The target is an HxlR-type helix-turn-helix domain protein from the Terrabacteria group. Its binding site is a mostly helical surface where hydrophobic side chains mix with a few polar ones, and a 70-residue minibinder lies against it with two helices. Every structure and change in binding described here is a computational prediction, not an experimental observation.

Target sequence: MVTIANPPPELRATPRAEECAVEKALAVVGAKWTLIVLHHLMDGPRRFGDLQRLVPAASPKMLTVRLRELEQLGLLTRTVHAEIPPRVDYQLTAQGRSLRPIIDSIEKWGRSLRPARRSG

Starting binder: MSLTEEQKRALAEVFEEALEARMARVARQYREALARYGGEGRERARREYAQNVAILGFLRSEFYLWLNDQ

This is the structural model for those sequences.
């Protein structure tokens, strides 16, 4: 991977002002769902419907996009069970699970800032 | 809930410490594999190292994009 936070201008072929705004919006949404999805998969496999309930602010299309990206990175596997209707399960790979200390650190710190816990 | 700049700085330190620890383990595993294996085993180790580095770089980018939105 040669891409860094600020890739050289010659690697970008289109007007940057409009694309930067769109890219920021997509990145913010993507970053939020990426961390949340990884968090919820740390405790075991989840069906797509479970993830939808756990991340209700994400549309099904957006959640699908995030899950596909994580699969392409090798962080999770997707299994389609031949049932009626078909059941799709998502599970972290060993590489995905290895990110647990990082995810836990973020969540633990965030919890230390929150008001008294609410029953879920 | 919005984070203050000081809170964002503190969280980034927590994240960077965890990321660095993982990166160090990935690098150590790679060096050990290079010392132990040759041929196909070494090539497998190179691919795993490159993948792990890419994943950690991706996660770092995603983290700071998320942090800046807090």
């Amino acid at each position: 991977m040669v891409t860094i936070a600020n890739p050289p201008p010659e690697l970008r072929a289109t007007p940057r002002a409009e694309e930067c705004a769109v890219e920021k919006a997509l990145a913010v949404v993507g970053a939020k769902w990426t961390l949340i999805v990884l968090h919820h998969l740390m405790d075991g496999p989840r069906r797509f419907g479970d993830l939808q309930r756990l991340v209700p602010a994400a549309s099904p299309k957006m959640l699908t996009v995030r899950l596909r990206e994580l699969e392409q990175l090798g962080l999770l596997t997707r299994t389609v069970h031949a049932e009626i209707p078909p059941r799709v399960d998502y599970q972290l790979t060993a590489q995905g699970r290895s990110l647990r200390p990082i995810i836990d650190s973020i969540e633990k710190w965030g919890r230390s800032l929150r008001p008294a816990r609410r029953s879920g | 809930m919005s984070l203050t700049e000081e809170q964002k700085r503190a969280l980034a330190e927590v994240f960077e410490e965890a990321l660095e620890a993982r990166m160090a383990r990935v690098a150590r595993q790679y060096r050990e594999a290079l010392a132990r294996y040759g041929g196909e085993g070494r090539e497998r180790a190179r691919r795993e190292y490159a993948q792990n580095v890419a994943i950690l770089g991706f996660l770092r980018s995603e983290f700071y994009l998320w942090l800046n939105d807090q």

The binder's first helix runs along the target's Ser98, Ile102, Ile106 and Trp109, while its second covers the target's Ala31, Thr34, Leu73 and Leu99, among others. Each trial is compared with the parent sequence, meaning the best design so far.

The first trial changes glutamate 62 to leucine and is computed to be unfavorable. Glu62, in the binder's second helix, rests against the target's Ala31 and hydrogen-bonds to its Thr34. Leucine's side chain cannot form that bond, but the variant has no reliable modelled pose, so the cause could as easily be shape as lost polarity.

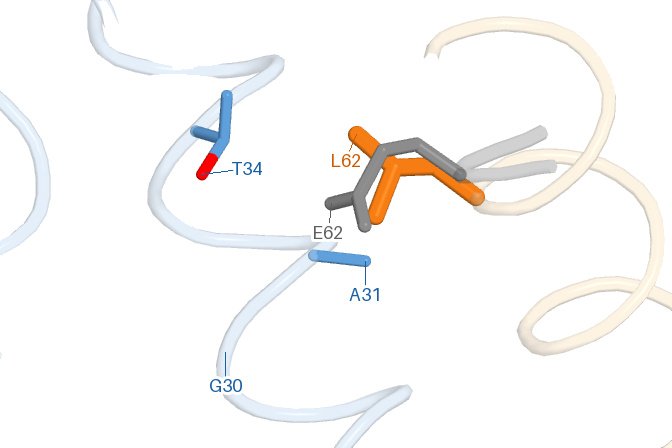
Glutamate 62 (gray) to leucine (orange), with target Gly30, Ala31 and Thr34 in blue. Dashes in these pictures mark polar contacts in a single prediction; only those that persist from model to model count as bonds in the text.

Alanine 18 to valine comes out behind in the prediction. Ala18, in the binder's first helix, sits against the target's Ile102. Valine is bulkier and less suited to a helix, and either might matter, though the variant's placement is uncertain.

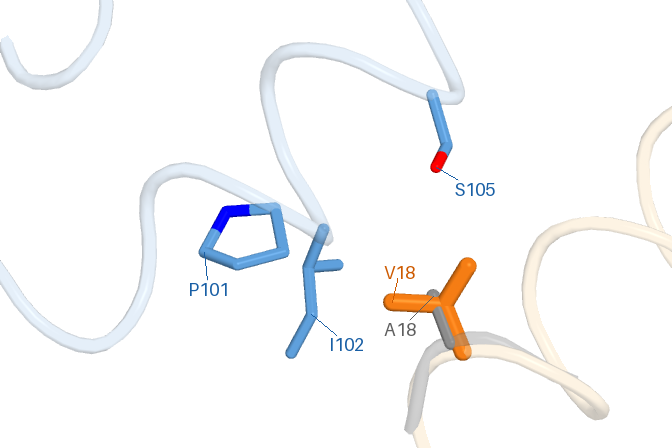
Alanine 18 to valine, overlaid on the parent pose near target Pro101, Ile102 and Ser105.

Changing arginine 22 to leucine is computed to be unfavorable. The binder's Arg22 reaches from the first helix to hydrogen-bond with the target's Ser98. No dependable pose emerges, but a shorter, nonpolar side chain would presumably forfeit that bond.

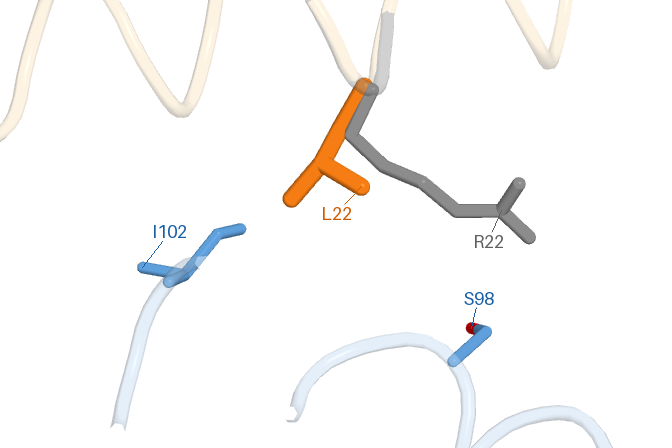
Arginine 22 to leucine, overlaid on the parent pose beside target Ser98 and Ile102.

With leucine 3 to tryptophan, the design falls behind in the prediction. Leu3 lies in the binder's opening loop and touches the target's Trp109. A large ring may not fit there, although the modelled complex is too uncertain to show this.

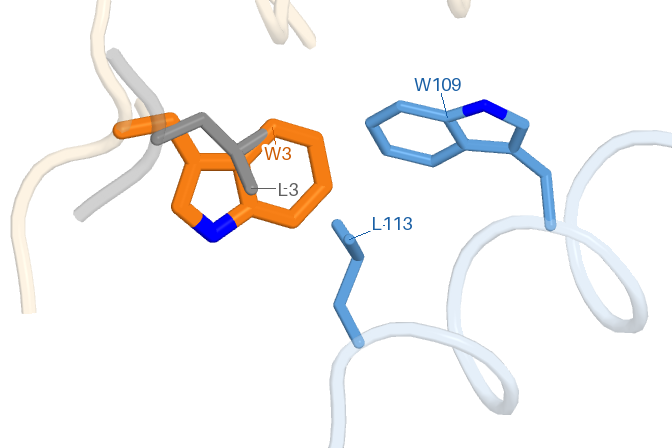
Leucine 3 to tryptophan, overlaid on the parent pose near target Trp109 and Leu113.

The next trial pairs leucine 11 to proline with glutamate 62 to arginine, and the computed effect is unfavorable. Leu11, in the binder's first helix, nestles against the target's Ile106 and Trp109. Proline tends to break helices, while arginine reverses the charge facing the target's Ala31 and Thr34. The variant cannot be placed reliably, and this trial does not separate the two effects.

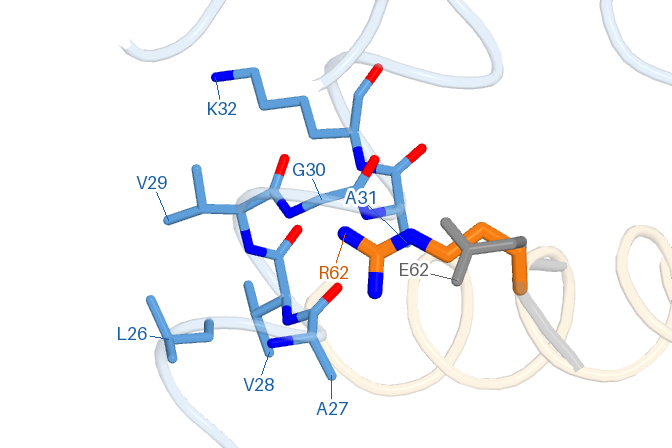
Glutamate 62 to arginine, overlaid on the parent pose along target Leu26 through Lys32.

Leucine 11 to proline alone also comes out behind in the prediction, so it needs no help from the arginine to set the design back. Again there is no trustworthy pose. Proline lacks the backbone hydrogen-bond donor that a helix relies on, and it probably distorts the segment facing the target's Ile106 and Trp109.

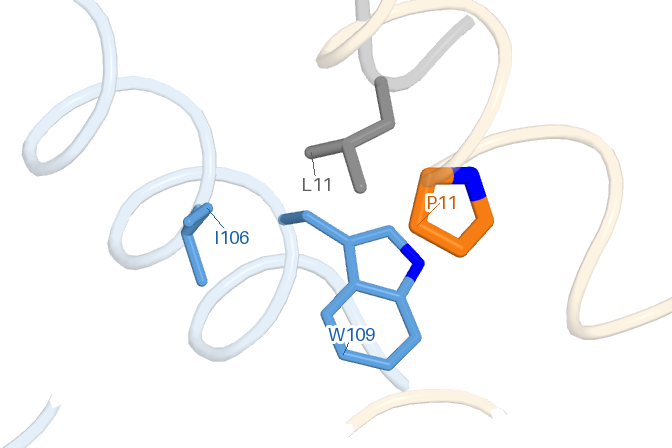
Leucine 11 to proline, with target Ile106 and Trp109.

Together, valine 14 to leucine and arginine 22 to lysine are computed to be unfavorable. In the binder's first helix, Val14 meets the target's Ser105 and Trp109, and Arg22 bonds to the target's Ser98. Both substitutions keep the chemical class but alter shape and reach. With the pose unresolved, neither can be singled out.

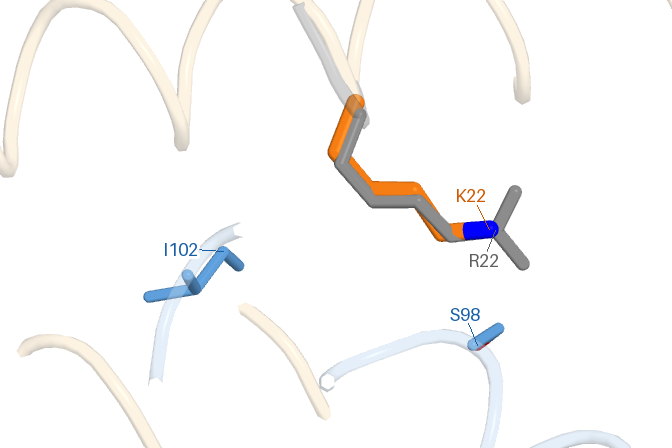
Arginine 22 to lysine, overlaid on the parent pose beside target Ser98 and Ile102.

Leucine 3 to lysine comes out behind in the prediction and yields no clear binding arrangement. Since both a large aromatic and a charged residue fare worse here, a medium-sized nonpolar side chain may best suit the contact with the target's Trp109.

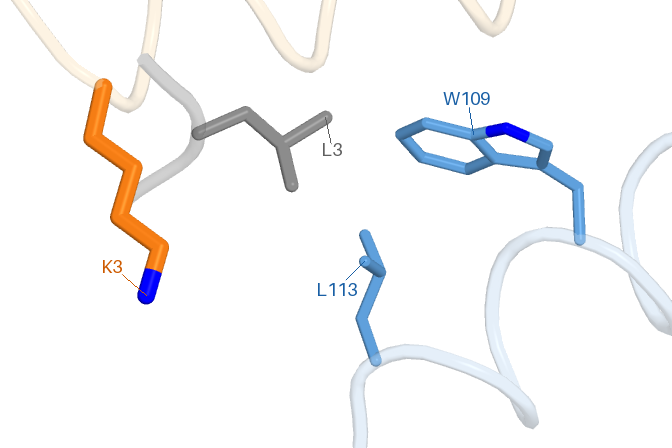
Leucine 3 to lysine, overlaid on the parent pose near target Trp109 and Leu113.

The prediction is unfavorable for isoleucine 55 to serine combined with aspartate 69 to tyrosine. In the binder's second helix, Ile55 fits against the target's Leu75, Gln95 and Leu99, whereas Asp69 only grazes the target's Val28. Small, polar serine would plausibly leave the leucines poorly covered, but the pose is uncertain and the tyrosine may contribute too.

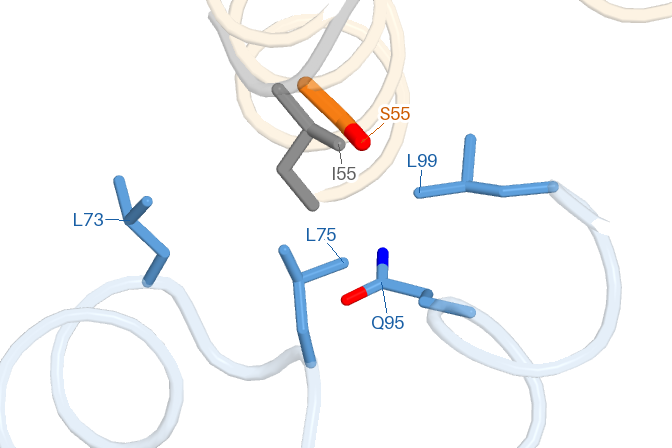
Isoleucine 55 to serine, overlaid on the parent pose among target Leu73, Leu75, Gln95 and Leu99.

Glutamine 7 to leucine, made with glutamine 51 to serine, comes out behind in the prediction. The binder's Gln7 lies against the target's Trp109 and Leu113, and on the other helix its Gln51 hydrogen-bonds to the target's Gln95. Leucine removes a polar group and serine may be too short for the bond, but without a credible pose both explanations remain guesses.

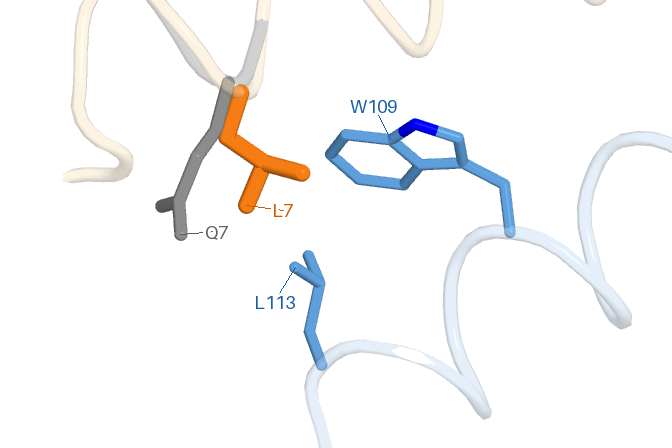
Glutamine 7 to leucine, overlaid on the parent pose near target Trp109 and Leu113.

Alanine 10 to glutamate is computed to be strongly favorable, and the variant becomes the parent sequence. This first-helix position touches the target's Trp109 both before and after, so the contacts do not explain so large a gain. The longer side chain might lie better along the ring while leaving its charge exposed to water.

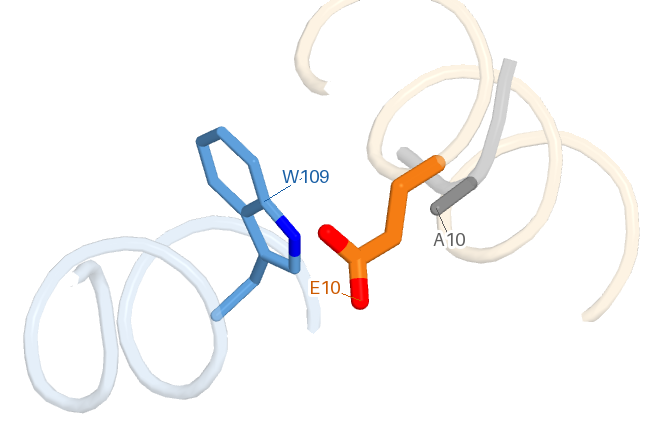
Alanine 10 to glutamate, beside target Trp109.

On this background, glutamate 62 to valine comes out ahead in the prediction and is carried forward. In the parent sequence, the binder's Glu62 touches the target's Ala31, hydrogen-bonds to its Thr34 and forms a salt bridge with its Arg66. Valine gives up both polar interactions, stays against Ala31 and Thr34, and adds the target's Leu35. Elsewhere, the binder's Phe15 picks up the target's Ile106, and the binder's Val14 loses the target's Trp109. A compact nonpolar side chain seems to suit this patch. Leucine's earlier setback may reflect its different shape or the absence of the binder's Glu10.

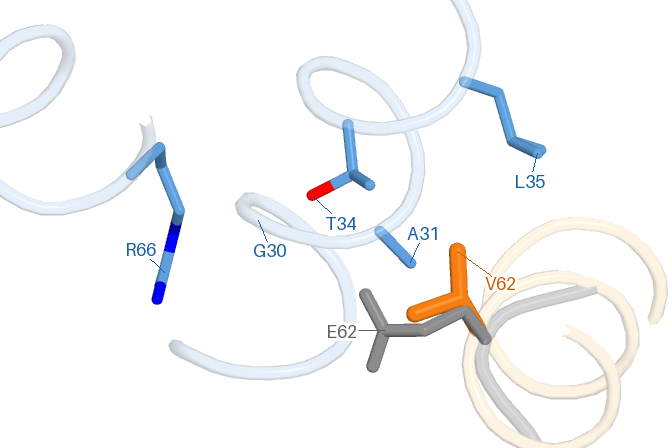
Glutamate 62 to valine, with target Ala31, Thr34, Leu35 and Arg66.

Leucine 65 to arginine is computed to be unfavorable. Late in the binder's second helix, Leu65 contacts the target's Ala27, and arginine keeps that contact while adding the target's Val28. The extra contact may not repay the cost of bringing a charge beside nonpolar residues.

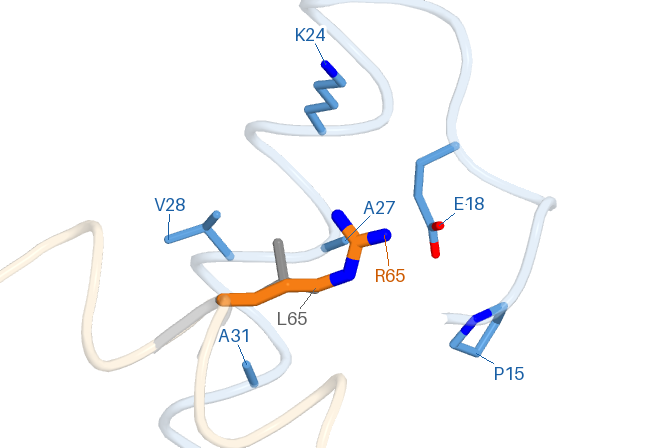
Leucine 65 to arginine near target Ala27, Val28 and Ala31, with the parent binder overlaid on the new pose.

Changing phenylalanine 15 to leucine leaves the design behind in the prediction. Phe15, in the binder's first helix, presses against the target's Ile102 and Ile106, which leucine only brushes. Hydrophobic character alone appears insufficient without the ring's size and reach.

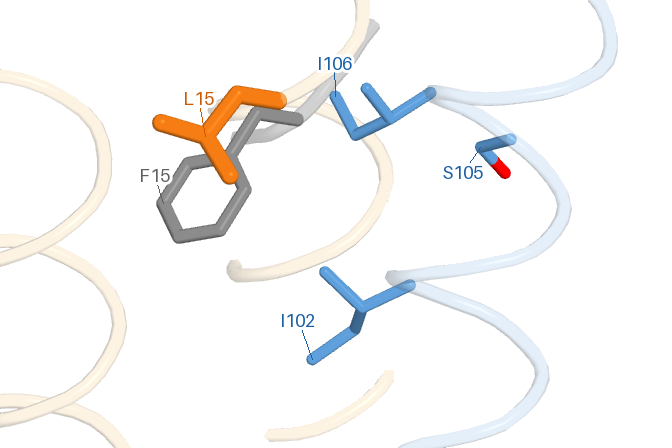
Phenylalanine 15 to leucine, with target Ile102, Ser105 and Ile106.

Glutamate 17 to arginine and phenylalanine 58 to tryptophan are together computed to be favorable, and both enter the parent sequence. Binder position 17, in the first helix, makes no persistent target contact with either side chain. In the second helix, Trp58 meets the same target residues as phenylalanine: Thr34, Leu70, Leu73 and Leu75. Meanwhile, the binder's Gln51 loses its hydrogen bond and packing with the target's Gln95. The larger ring may fill the leucine-rich patch better, but the charge reversal could also help, so the credit belongs to the pair.

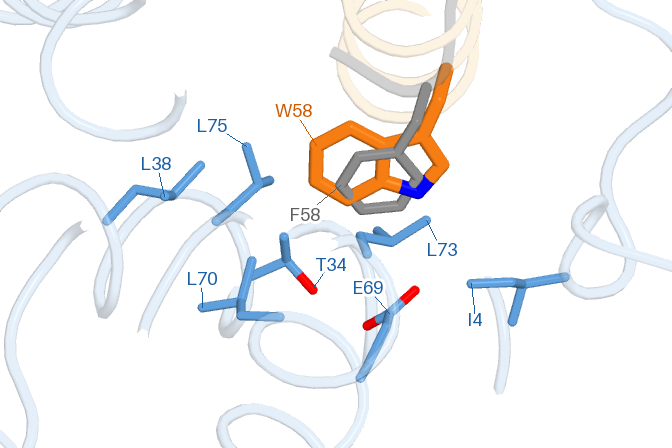
Phenylalanine 58 to tryptophan, among target Thr34, Leu38, Leu70, Leu73 and Leu75.

Tryptophan 58 to leucine comes out far behind in the prediction. The pose shifts, and the binder's Leu58 keeps only Leu73 of the former target partners, now meeting the target's Val22, Glu23 and Leu26. The binder's Val14 and Val62 gain the target's Trp109 and Leu26, respectively, while its Asp69 leaves the target's Val28. This suggests that a large aromatic ring at position 58 helps hold the binder in place.

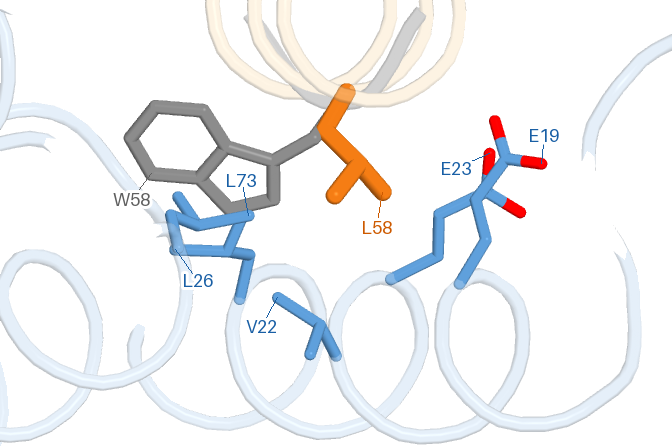
Tryptophan 58 to leucine near target Val22, Glu23, Leu26 and Leu73, with the parent binder overlaid on the new pose.

The best design overall carries alanine 10 to glutamate, glutamate 17 to arginine, phenylalanine 58 to tryptophan and glutamate 62 to valine. It comes out far ahead of the start in the prediction, with a confidently modelled interface.

Final binder: MSLTEEQKRELAEVFERALEARMARVARQYREALARYGGEGRERARREYAQNVAILGWLRSVFYLWLNDQ

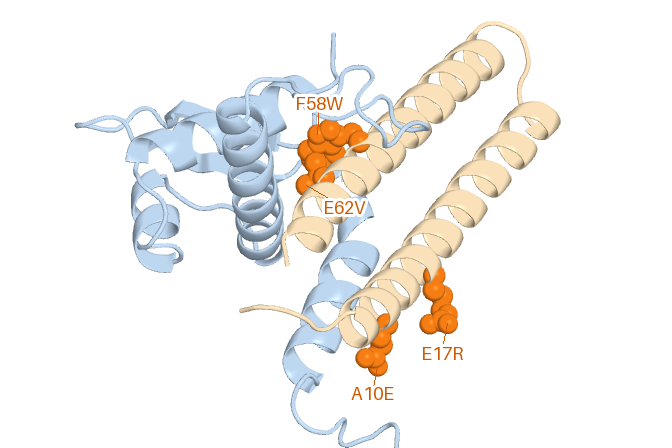
The final complex, with the target in pale blue, the binder in pale orange and the side chains that differ from the start as orange spheres.

Against this target, the predictions favor two intact helices presenting a largely hydrophobic face with well-matched side-chain sizes. On the first helix and its preceding loop, the binder's Leu3, Gln7, Leu11, bulky Phe15 and small Ala18 cover the target's Ile102, Ile106 and Trp109. Glutamate is strongly favored over alanine at binder position 10, although it is not among the final contacts and its role is unexplained.

On the second helix, the predictions favor a large aromatic at position 58 against the target's Leu70, Leu73 and Leu75, and a compact valine at 62 against its Ala31, Thr34 and Leu35. The binder's Ile55, Leu59, Phe63, Leu65 and Trp66 complete the nonpolar face, while its Arg22 and Asn52 hydrogen-bond to the target's Ser98 and Gln95, respectively. The binder substitutions that the predictions argue against are proline at 11, leucine at 15, 22 or 58, valine at 18, tryptophan or lysine at 3, arginine at 65 and, at least in the starting background, leucine at 62.